# Substitutions in a minibinder against a tetracyclin repressor-like domain

The target was the Tetracyclin repressor-like C-terminal domain-containing protein from Bacteria candidate phyla.

Target sequence: MRPIGPALVDEVWRDISRYPPERVQAEARGFLEQQPHVATFAAVLMKQFEEPVQQAAFGLCFLLFKVLEQSLGRPFPLLAEERIQQAYEANVGWLSGTEAGAESLLDTLPAGAHASLLSYIMSVFYGGDGGHDTQVKTNLFLLLKTLTEALDIGAVDG

Starting binder sequence: NEPLDEADLTPRQLRRWQLQKDILFSEEKEEEAKKEAEELEKEFEKTEEGRKEFKEFREKVINFILNNFDKFFSNN

Backbone model:
């Protein structure tokens, strides 16, 4: 299992940037077909965003998927709907106990691989002059954090 | 292609979509919506027409996502 960090994210980003467009589409479709519960979850949350944010949101979800797949070193199993829902509910509960804005949310994460990954991925969104609305940043963070936890099956303590 | 358009969903597809919103966004309705969604999916599976209808729902969800996806890598 490769460690999650900036070097892995940079490598994955570079690789995807070199794919022909048809390969990007095929891999994205394959991911969503193999993970129907991820697809429905993401679509419902993305529907709440305005169109430019929707475009960014799934792009970031795909990058996240590829990073976690590279780290795992094997295909993901079909994630149970309950795994995704439990991660989401935990994050909603965590968020309602937190008073900070979207930028402070990254600062309140426990140090570790997920905090580093989410910080990097969210910086792509912010650095692209993306959404400035606190609610949009919070909802995007919620989407990405939930997927990170649901997909990072290798992080479970043995 | 437009964002997922509720007008393009059959009544059962629309109900399944709405139940997902309740699961994610309504603490009060969450447990009932999970049960109803499970029962609705069983109804879809009873007939070949229902199985096709649910497969088409999943394809509409995927197409919604992928239409937005193309613009991200092309424009960035």
């Amino acid at each position: 299992m490769r460690p999650i960090g900036p070097a892995l994210v940079d490598e994955v980003w570079r690789d995807i940037s070199r794919y022909p467009p048809e390969r990007v589409q095929a891999e994205a479709r394959g991911f969503l077909e193999q993970q129907p519960h991820v697809a429905t979850f993401a679509a419902v949350l993305m529907k709440q965003f305005e169109e430019p944010v929707q475009q960014a949101a799934f792009g970031l979800c795909f990058l996240l998927f590829k990073v976690l797949e590279q780290s795992l070193g094997r295909p993901f199993p079909l994630l149970a709907e309950e795994r995704i829902q439990q991660a989401y509910e935990a994050n909603v509960g965590w968020l309602s106990g937190t008073e900070a804005g979207a930028e402070s949310l990254l600062d309140t994460l426990p140090a570790g691989a997920h905090a580093s990954l989410l910080s990097y991925i969210m910086s792509v969104f912010y650095g692209g002059d993306g959404g400035h609305d606190t609610q949009v940043k919070t909802n995007l963070f919620l989407l990405l954090k939930t997927l990170t936890e649901a997909l990072d099956i290798g992080a479970v303590d043995g | 292609n437009e964002p997922l358009d509720e007008a393009d969903l059959t009544p059962r597809q629309l109900r399944r979509w709405q139940l997902q919103k309740d699961i994610l966004f309504s603490e009060e309705k969450e447990e009932e919506a999970k049960k109803e969604a499970e029962e609705l999916e069983k109804e879809f599976e009873k007939t070949e027409e229902g199985r096709k209808e649910f497969k088409e729902f999943r394809e509409k969800v995927i197409n919604f996502i992928l239409n937005n996806f193309d613009k991200f890598f092309s424009n960035n």

All structures and outcomes described here were predicted by computation, and none was measured in an experiment.

## The target's Val44 patch and the surfaces around Glu89 and Gln55

Tyrosine in place of Glu30, on the binder's second helix, gave a predicted loss against the starting sequence, which remained the working design. The glutamate had rested against target Glu89 despite their shared negative charge. Tyrosine removed that pairing and lay against target Gln85 and Glu89, but the salt bridge from binder Lys34 to Glu89 disappeared, which may have outweighed the relief.

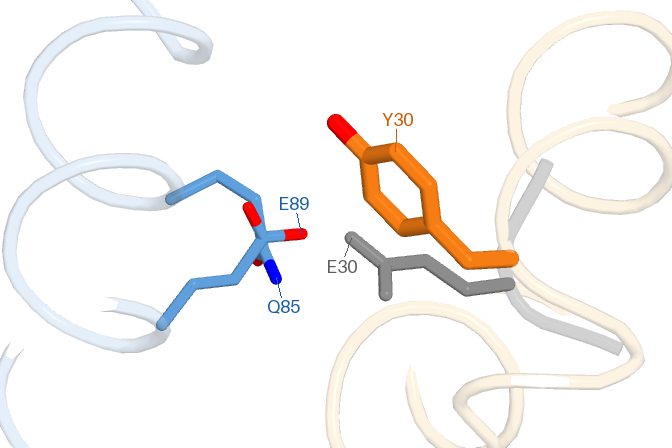
Tyrosine in place of binder Glu30, with the old side chain in gray, the new one in orange, and target Gln85 and Glu89 in blue. Dashes in these pictures mark polar contacts in a single prediction; only those that persist from model to model count as bonds in the text.

On the third helix, leucine in place of Asn68 also produced a predicted loss. Both side chains sat against target Gln54 and Gln55, but only the asparagine amide could hydrogen-bond to Gln54. Binder Phe69 and Phe72 also gave up some packing, and a new salt bridge between binder Lys71 and target Glu51 apparently did not compensate.

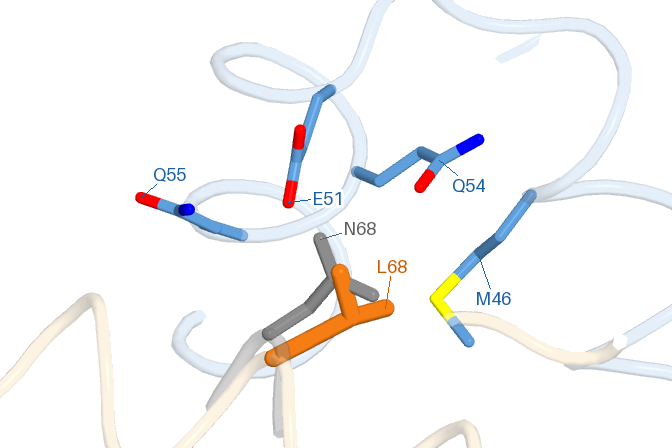
Leucine in place of binder Asn68, with target Met46, Glu51, Gln54 and Gln55.

Tryptophan in place of Leu24, on the first helix, led to a large predicted loss. Leucine had nestled among target Phe41, Val44 and Tyr88, with a backbone hydrogen bond to Tyr88. The indole kept these neighbours and reached target Ile84 and Gln85, yet that hydrogen bond was lost, as was the salt bridge from binder Arg16 to target Glu81. Although other hydrogen bonds formed nearby, the bulky ring probably disturbed the seating of the helix.

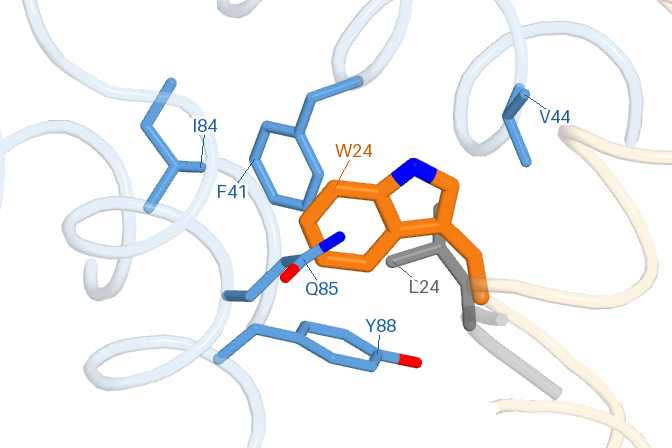
Tryptophan in place of binder Leu24, with target Phe41, Val44, Ile84, Gln85 and Tyr88.

With tyrosine in place of Phe72, late in the third helix, the prediction was essentially unchanged, and phenylalanine was retained. The original ring had touched target Trp13, Gln55, Ala56, Gly59 and Leu60, whereas the more polar tyrosine kept only Gln55 and Ala56. The other contacts therefore seemed to contribute little in this setting.

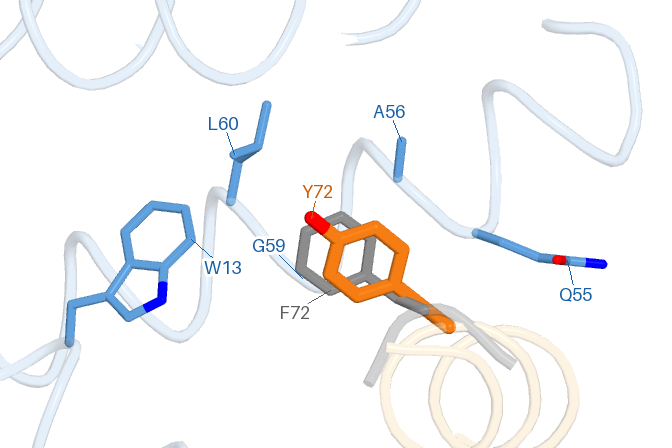
Tyrosine in place of binder Phe72, with target Trp13, Gln55, Ala56, Gly59 and Leu60.

Leucine in place of Phe25, on the first helix, brought a large predicted loss. Phenylalanine had covered target Val44, Leu45 and Gln48, a mostly nonpolar surface well suited to a broad ring. The variant could not be placed reliably on the target, so its contacts were unknown, but the result suggested that the ring helped anchor the binder.

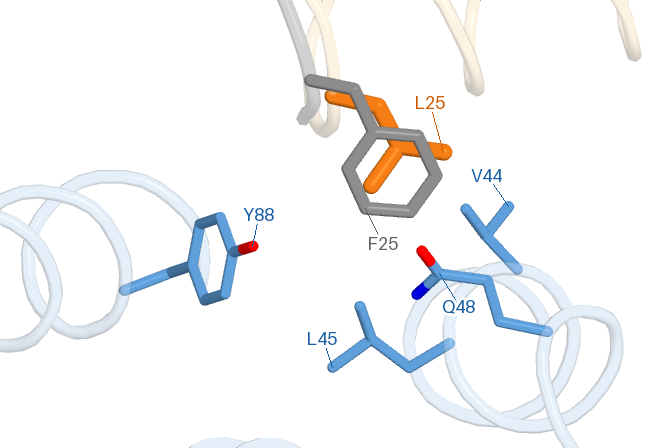
Leucine in place of binder Phe25, with target Val44, Leu45, Gln48 and Tyr88.

## The target's charged residues Glu89 and Lys47

Lysine in place of Glu30 yielded a predicted gain and was carried into the working design. The new side chain still lay against target Glu89, but now formed a salt bridge where like charges had faced each other. Unlike tyrosine, it also preserved the bridge from binder Lys34. Charge complementarity was the likely benefit, even though binder Glu31 now came close to the same target carboxylate.

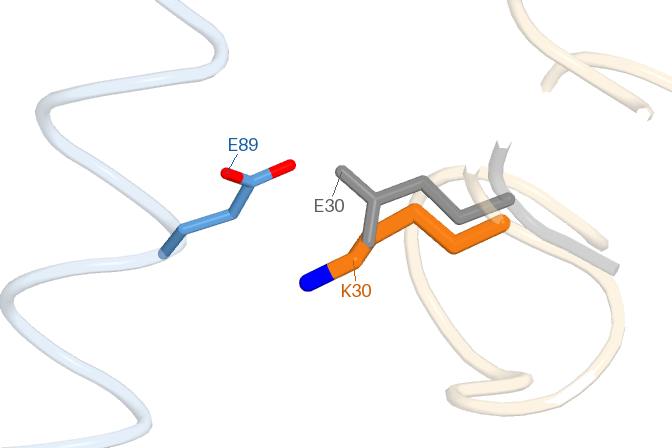
Lysine in place of binder Glu30, with target Glu89.

One turn along the second helix, valine in place of Lys34 resulted in a predicted loss. The lysine had stretched along target Gln85 and formed a salt bridge with Glu89, while the short valine only grazed Gln85. Binder Lys30 thus appeared not to make Lys34 redundant, though valine's weaker preference for helices may also have mattered.

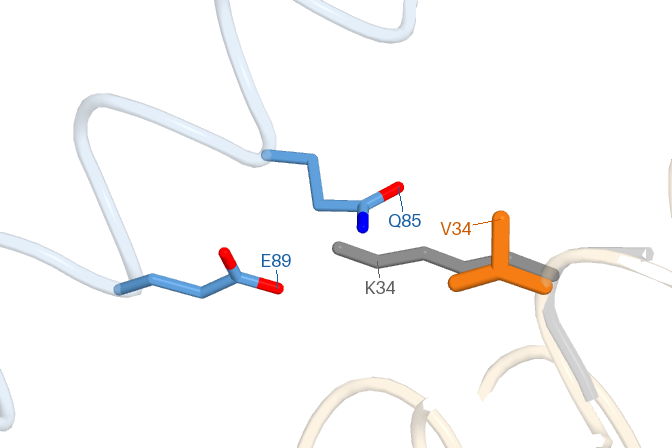
Valine in place of binder Lys34, with target Gln85 and Glu89.

Tyrosine in place of Leu4, in the binder's N-terminal loop, made no appreciable difference to the prediction and was not adopted. Both residues made a backbone hydrogen bond to target Lys47, an interaction that requires no particular side chain. The ring added packing against that lysine without evident benefit.

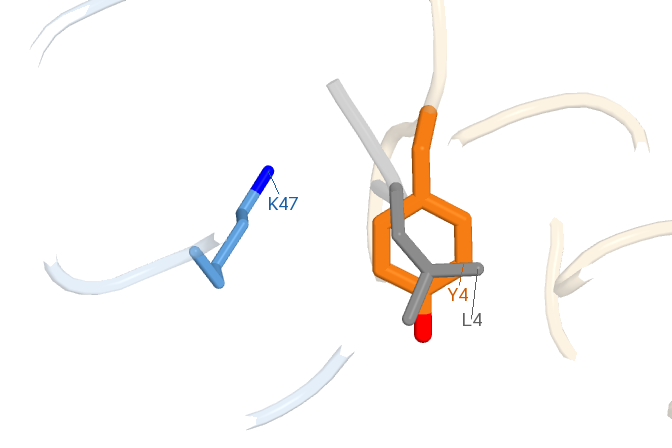
Tyrosine in place of binder Leu4, with target Lys47.

## The binder's third helix and N-terminal loop

The variant with leucine in place of Val61 came out level with the working design, so valine stayed. Valine had contacted target Ala39, and the longer leucine reached Thr40 and Ala43 instead. Further along the third helix, binder Asn68 switched its hydrogen bond from target Gln54 to Glu51. These changes looked like an exchange of comparable interactions.

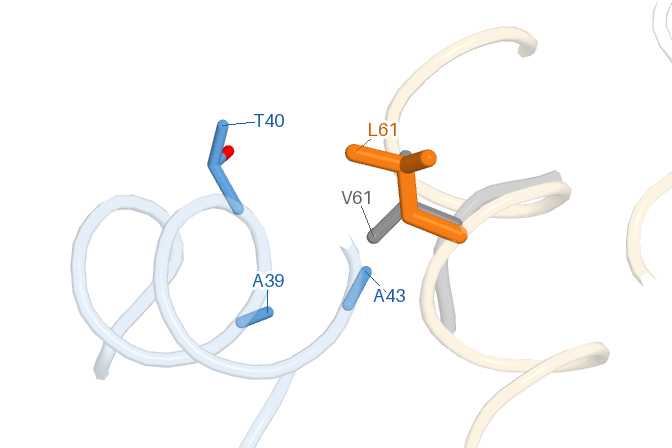
Leucine in place of binder Val61, with target Ala39, Thr40 and Ala43.

Tyrosine in place of Asn67, also on the third helix, gave a predicted gain and joined Lys30 in the working design. Asparagine had made no consistent contact with the target, and tyrosine merely brushed target Glu51. Elsewhere, binder Lys21 settled against target Val44 and binder Phe64 against target Phe58, while other contacts lapsed, including the hydrogen bond from binder Asn68 to target Gln54. The contacts did not clearly explain the gain.

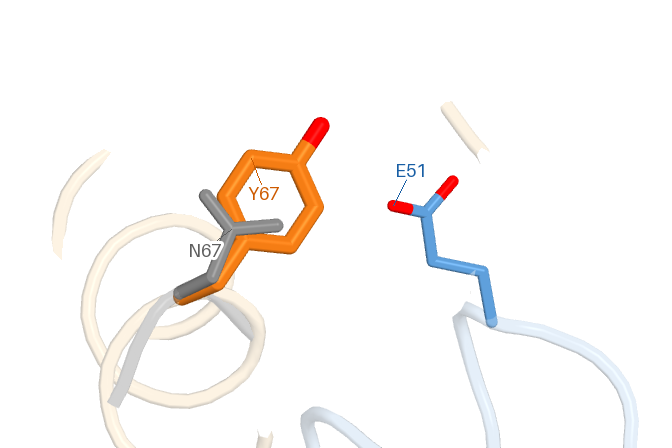
Tyrosine in place of binder Asn67, with target Glu51.

In the N-terminal loop, lysine in place of Glu2 was predicted to be neutral and was set aside. Glutamate had had no stable partner, and lysine made only glancing contact with target Phe49, Glu51 and Gln54. The backbone hydrogen bond between binder Leu4 and target Lys47 was lost. A charge so near the chain end may have been too mobile to pair firmly.

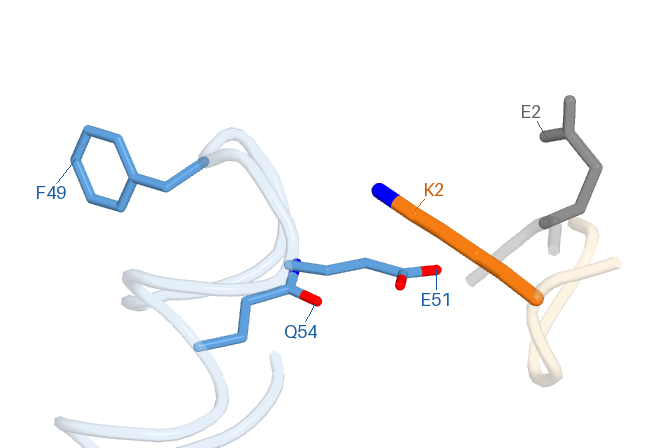
Lysine in place of binder Glu2, with target Phe49, Glu51 and Gln54.

Leucine in place of Phe69, on the third helix, produced a predicted gain and entered the working design. The ring had contacted target Val24, Ala28, Phe58, Gly59 and Phe62, of which leucine retained only Val24 and Phe62. Binder Asn75 acquired a hydrogen bond to target Gln55, and binder Phe73 lost touch with target Gly59. The smaller nonpolar side chain may have let the end of the helix sit more comfortably, although the contacts alone did not establish this.

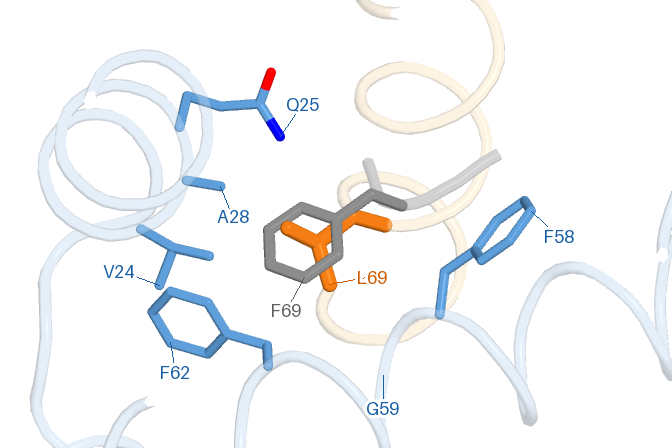
Leucine in place of binder Phe69, with target Val24, Gln25, Ala28, Phe58, Gly59 and Phe62.

Valine in place of Ile62 left the prediction much as it was, and isoleucine was kept. Shorter by a carbon, valine held on to target Leu32 but no longer reached Glu33. The hydrogen bond from binder Asn75 to target Gln55 also vanished, suggesting that neither lost interaction was essential.

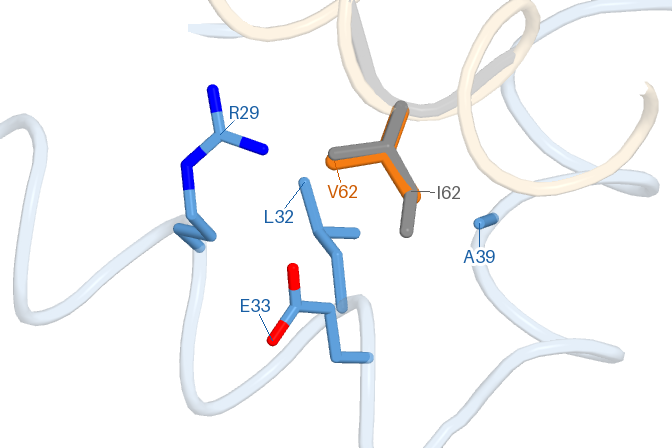
Valine in place of binder Ile62, with target Arg29, Leu32, Glu33 and Ala39.

Asparagine in place of Asp70 gave neither a predicted gain nor a loss and was not carried forward. Each side chain only skimmed target Gln25, so the negative charge seemed unimportant here. Binder Phe25 regained contact with target Gln48, to no apparent effect.

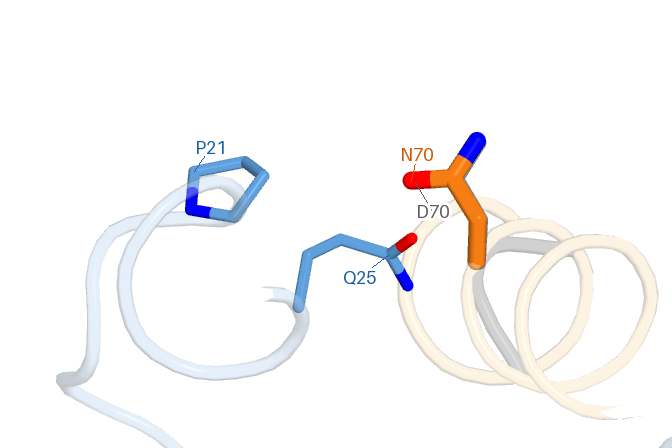
Asparagine in place of binder Asp70, with target Pro21 and Gln25.

With methionine in place of Val61, the prediction again held steady, and the working design was left alone. Like leucine earlier, methionine traded target Ala39 for Thr40 and Ala43, while binder Lys34 ceased to lie against target Gln85. The small target residues facing position 61 appeared to leave room for a longer side chain without rewarding it.

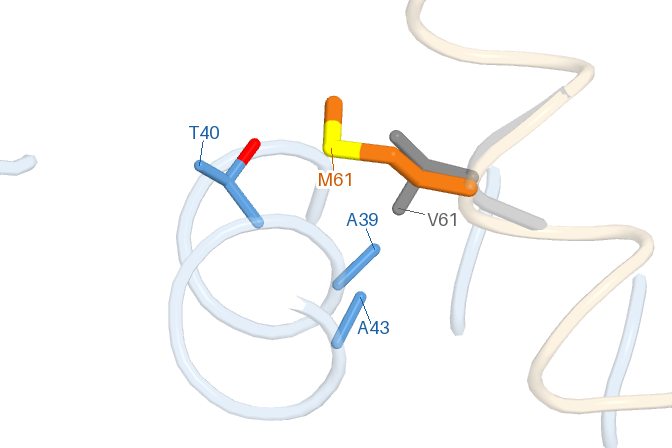
Methionine in place of binder Val61, with target Ala39, Thr40 and Ala43.

Leucine in place of Val61, now in a design containing Tyr67 and Leu69, once more showed no clear predicted change and was not kept. Its contacts again moved from target Ala39 to Thr40 and Ala43. Binder Trp17 lost contact with target Ala43, whereas binder Glu2 formed a salt bridge with target Lys47. The position seemed tolerant of nonpolar side chains in both backgrounds.

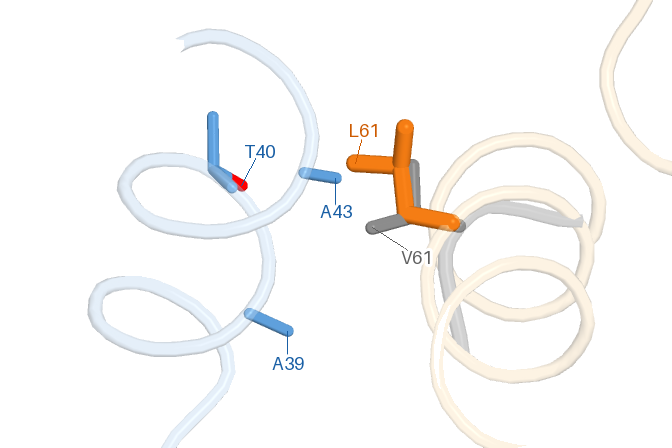
Leucine in place of binder Val61, shown with target Ala39, Thr40 and Ala43.

## The surfaces around target Glu82, Tyr88 and Leu32

On the second helix, tyrosine in place of Glu38 was neutral in the prediction, so glutamate remained. The substitution removed a negative charge near target Glu82, but the ring found no lasting partner on the target. As with tyrosine at binder position 30, simply removing a like-charge pairing was not enough for a gain.

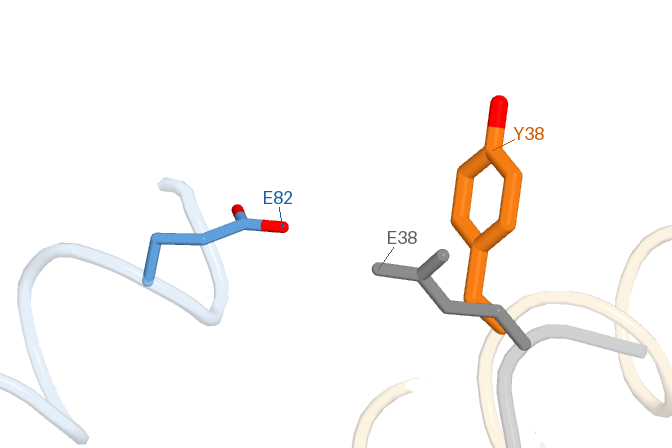
Tyrosine in place of binder Glu38, with target Glu82.

Arginine in place of Leu24, on the first helix, caused a large predicted loss. In the working design, leucine had fitted against target Phe41, Val44, Leu45 and Tyr88, with its backbone hydrogen bond to Tyr88. Arginine held no steady contact, the binder shifted on the target, and binder Trp17 and Gln20 lost packing. This hydrophobic site probably could not accommodate a long, charged side chain. Together with the tryptophan variant, the result pointed to limits on both size and polarity.

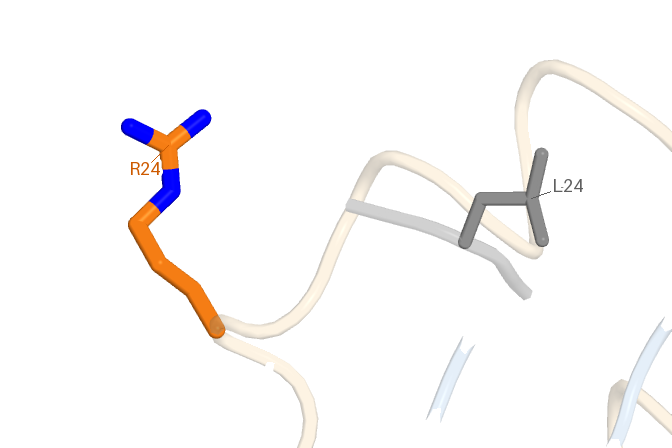
Arginine in place of binder Leu24, with the previous binder overlaid on the new pose and no target residue near enough to be drawn.

Valine in place of Ile65, midway along the third helix, had little predicted effect, and isoleucine was retained. Isoleucine had touched target Leu32, Ala39, Ala43 and Phe58. Valine lost the alanines but kept Leu32 and Phe58, which may have been the more important partners. A salt bridge also appeared between binder Glu2 and target Lys47.

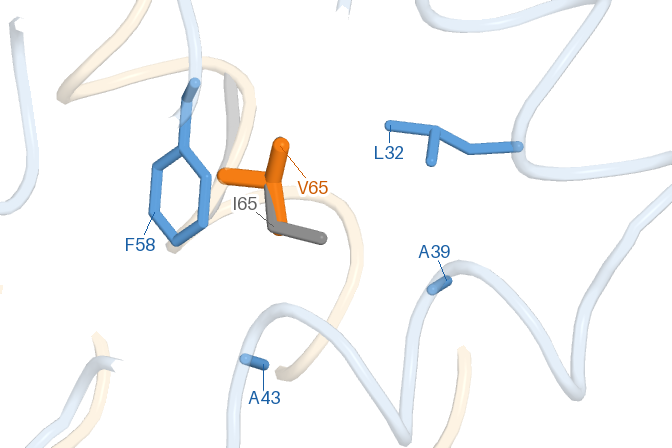
Valine in place of binder Ile65, with target Leu32, Ala39, Ala43 and Phe58.

## The whole interface

The best design overall carried lysine in place of Glu30, tyrosine in place of Asn67 and leucine in place of Phe69. It showed a large predicted gain over the start, and its interface was modelled with confidence.

Final binder sequence: NEPLDEADLTPRQLRRWQLQKDILFSEEKKEEAKKEAEELEKEFEKTEEGRKEFKEFREKVINFILYNLDKFFSNN

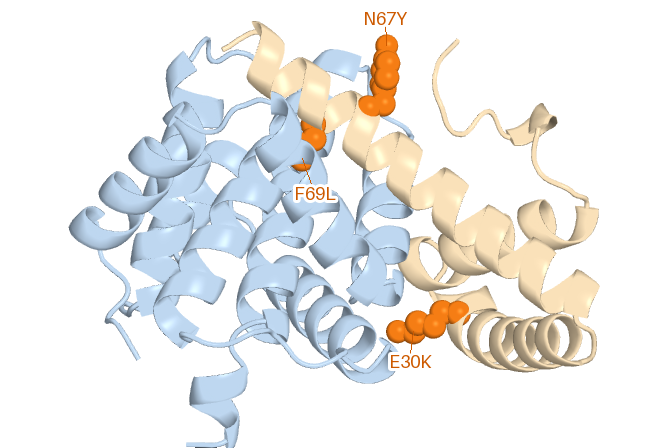
The final complex, with the target in pale blue, the binder in pale orange, and the side chains that differ from the start as orange spheres.

Above all, the predictions favored leucine at binder position 24 and phenylalanine at 25, against the hydrophobic patch formed by target Phe41, Val44, Leu45 and Tyr88. Beside that patch, they favored lysines at both positions 30 and 34, paired with target Glu89. On the binder's third helix, they preferred polar asparagine to leucine at 68, near target Gln54 and Gln55, and leucine to phenylalanine at 69, against target Val24 and Phe62. Tyrosine was preferred at 67, for reasons that remained unclear.

Binder positions 61, 62 and 65 accepted the other nonpolar side chains tried, and the substitutions at 2, 4, 38, 70 and 72 mattered little. The predictions argued most strongly against a bulky or charged residue at 24 and against exchanging the ring at 25 for leucine. They also disfavored tyrosine at 30 and a short, uncharged side chain at 34. Broader contact was no guide by itself, since tryptophan at 24 touched more of the target with a predicted loss, while leucine at 69 touched less with a predicted gain.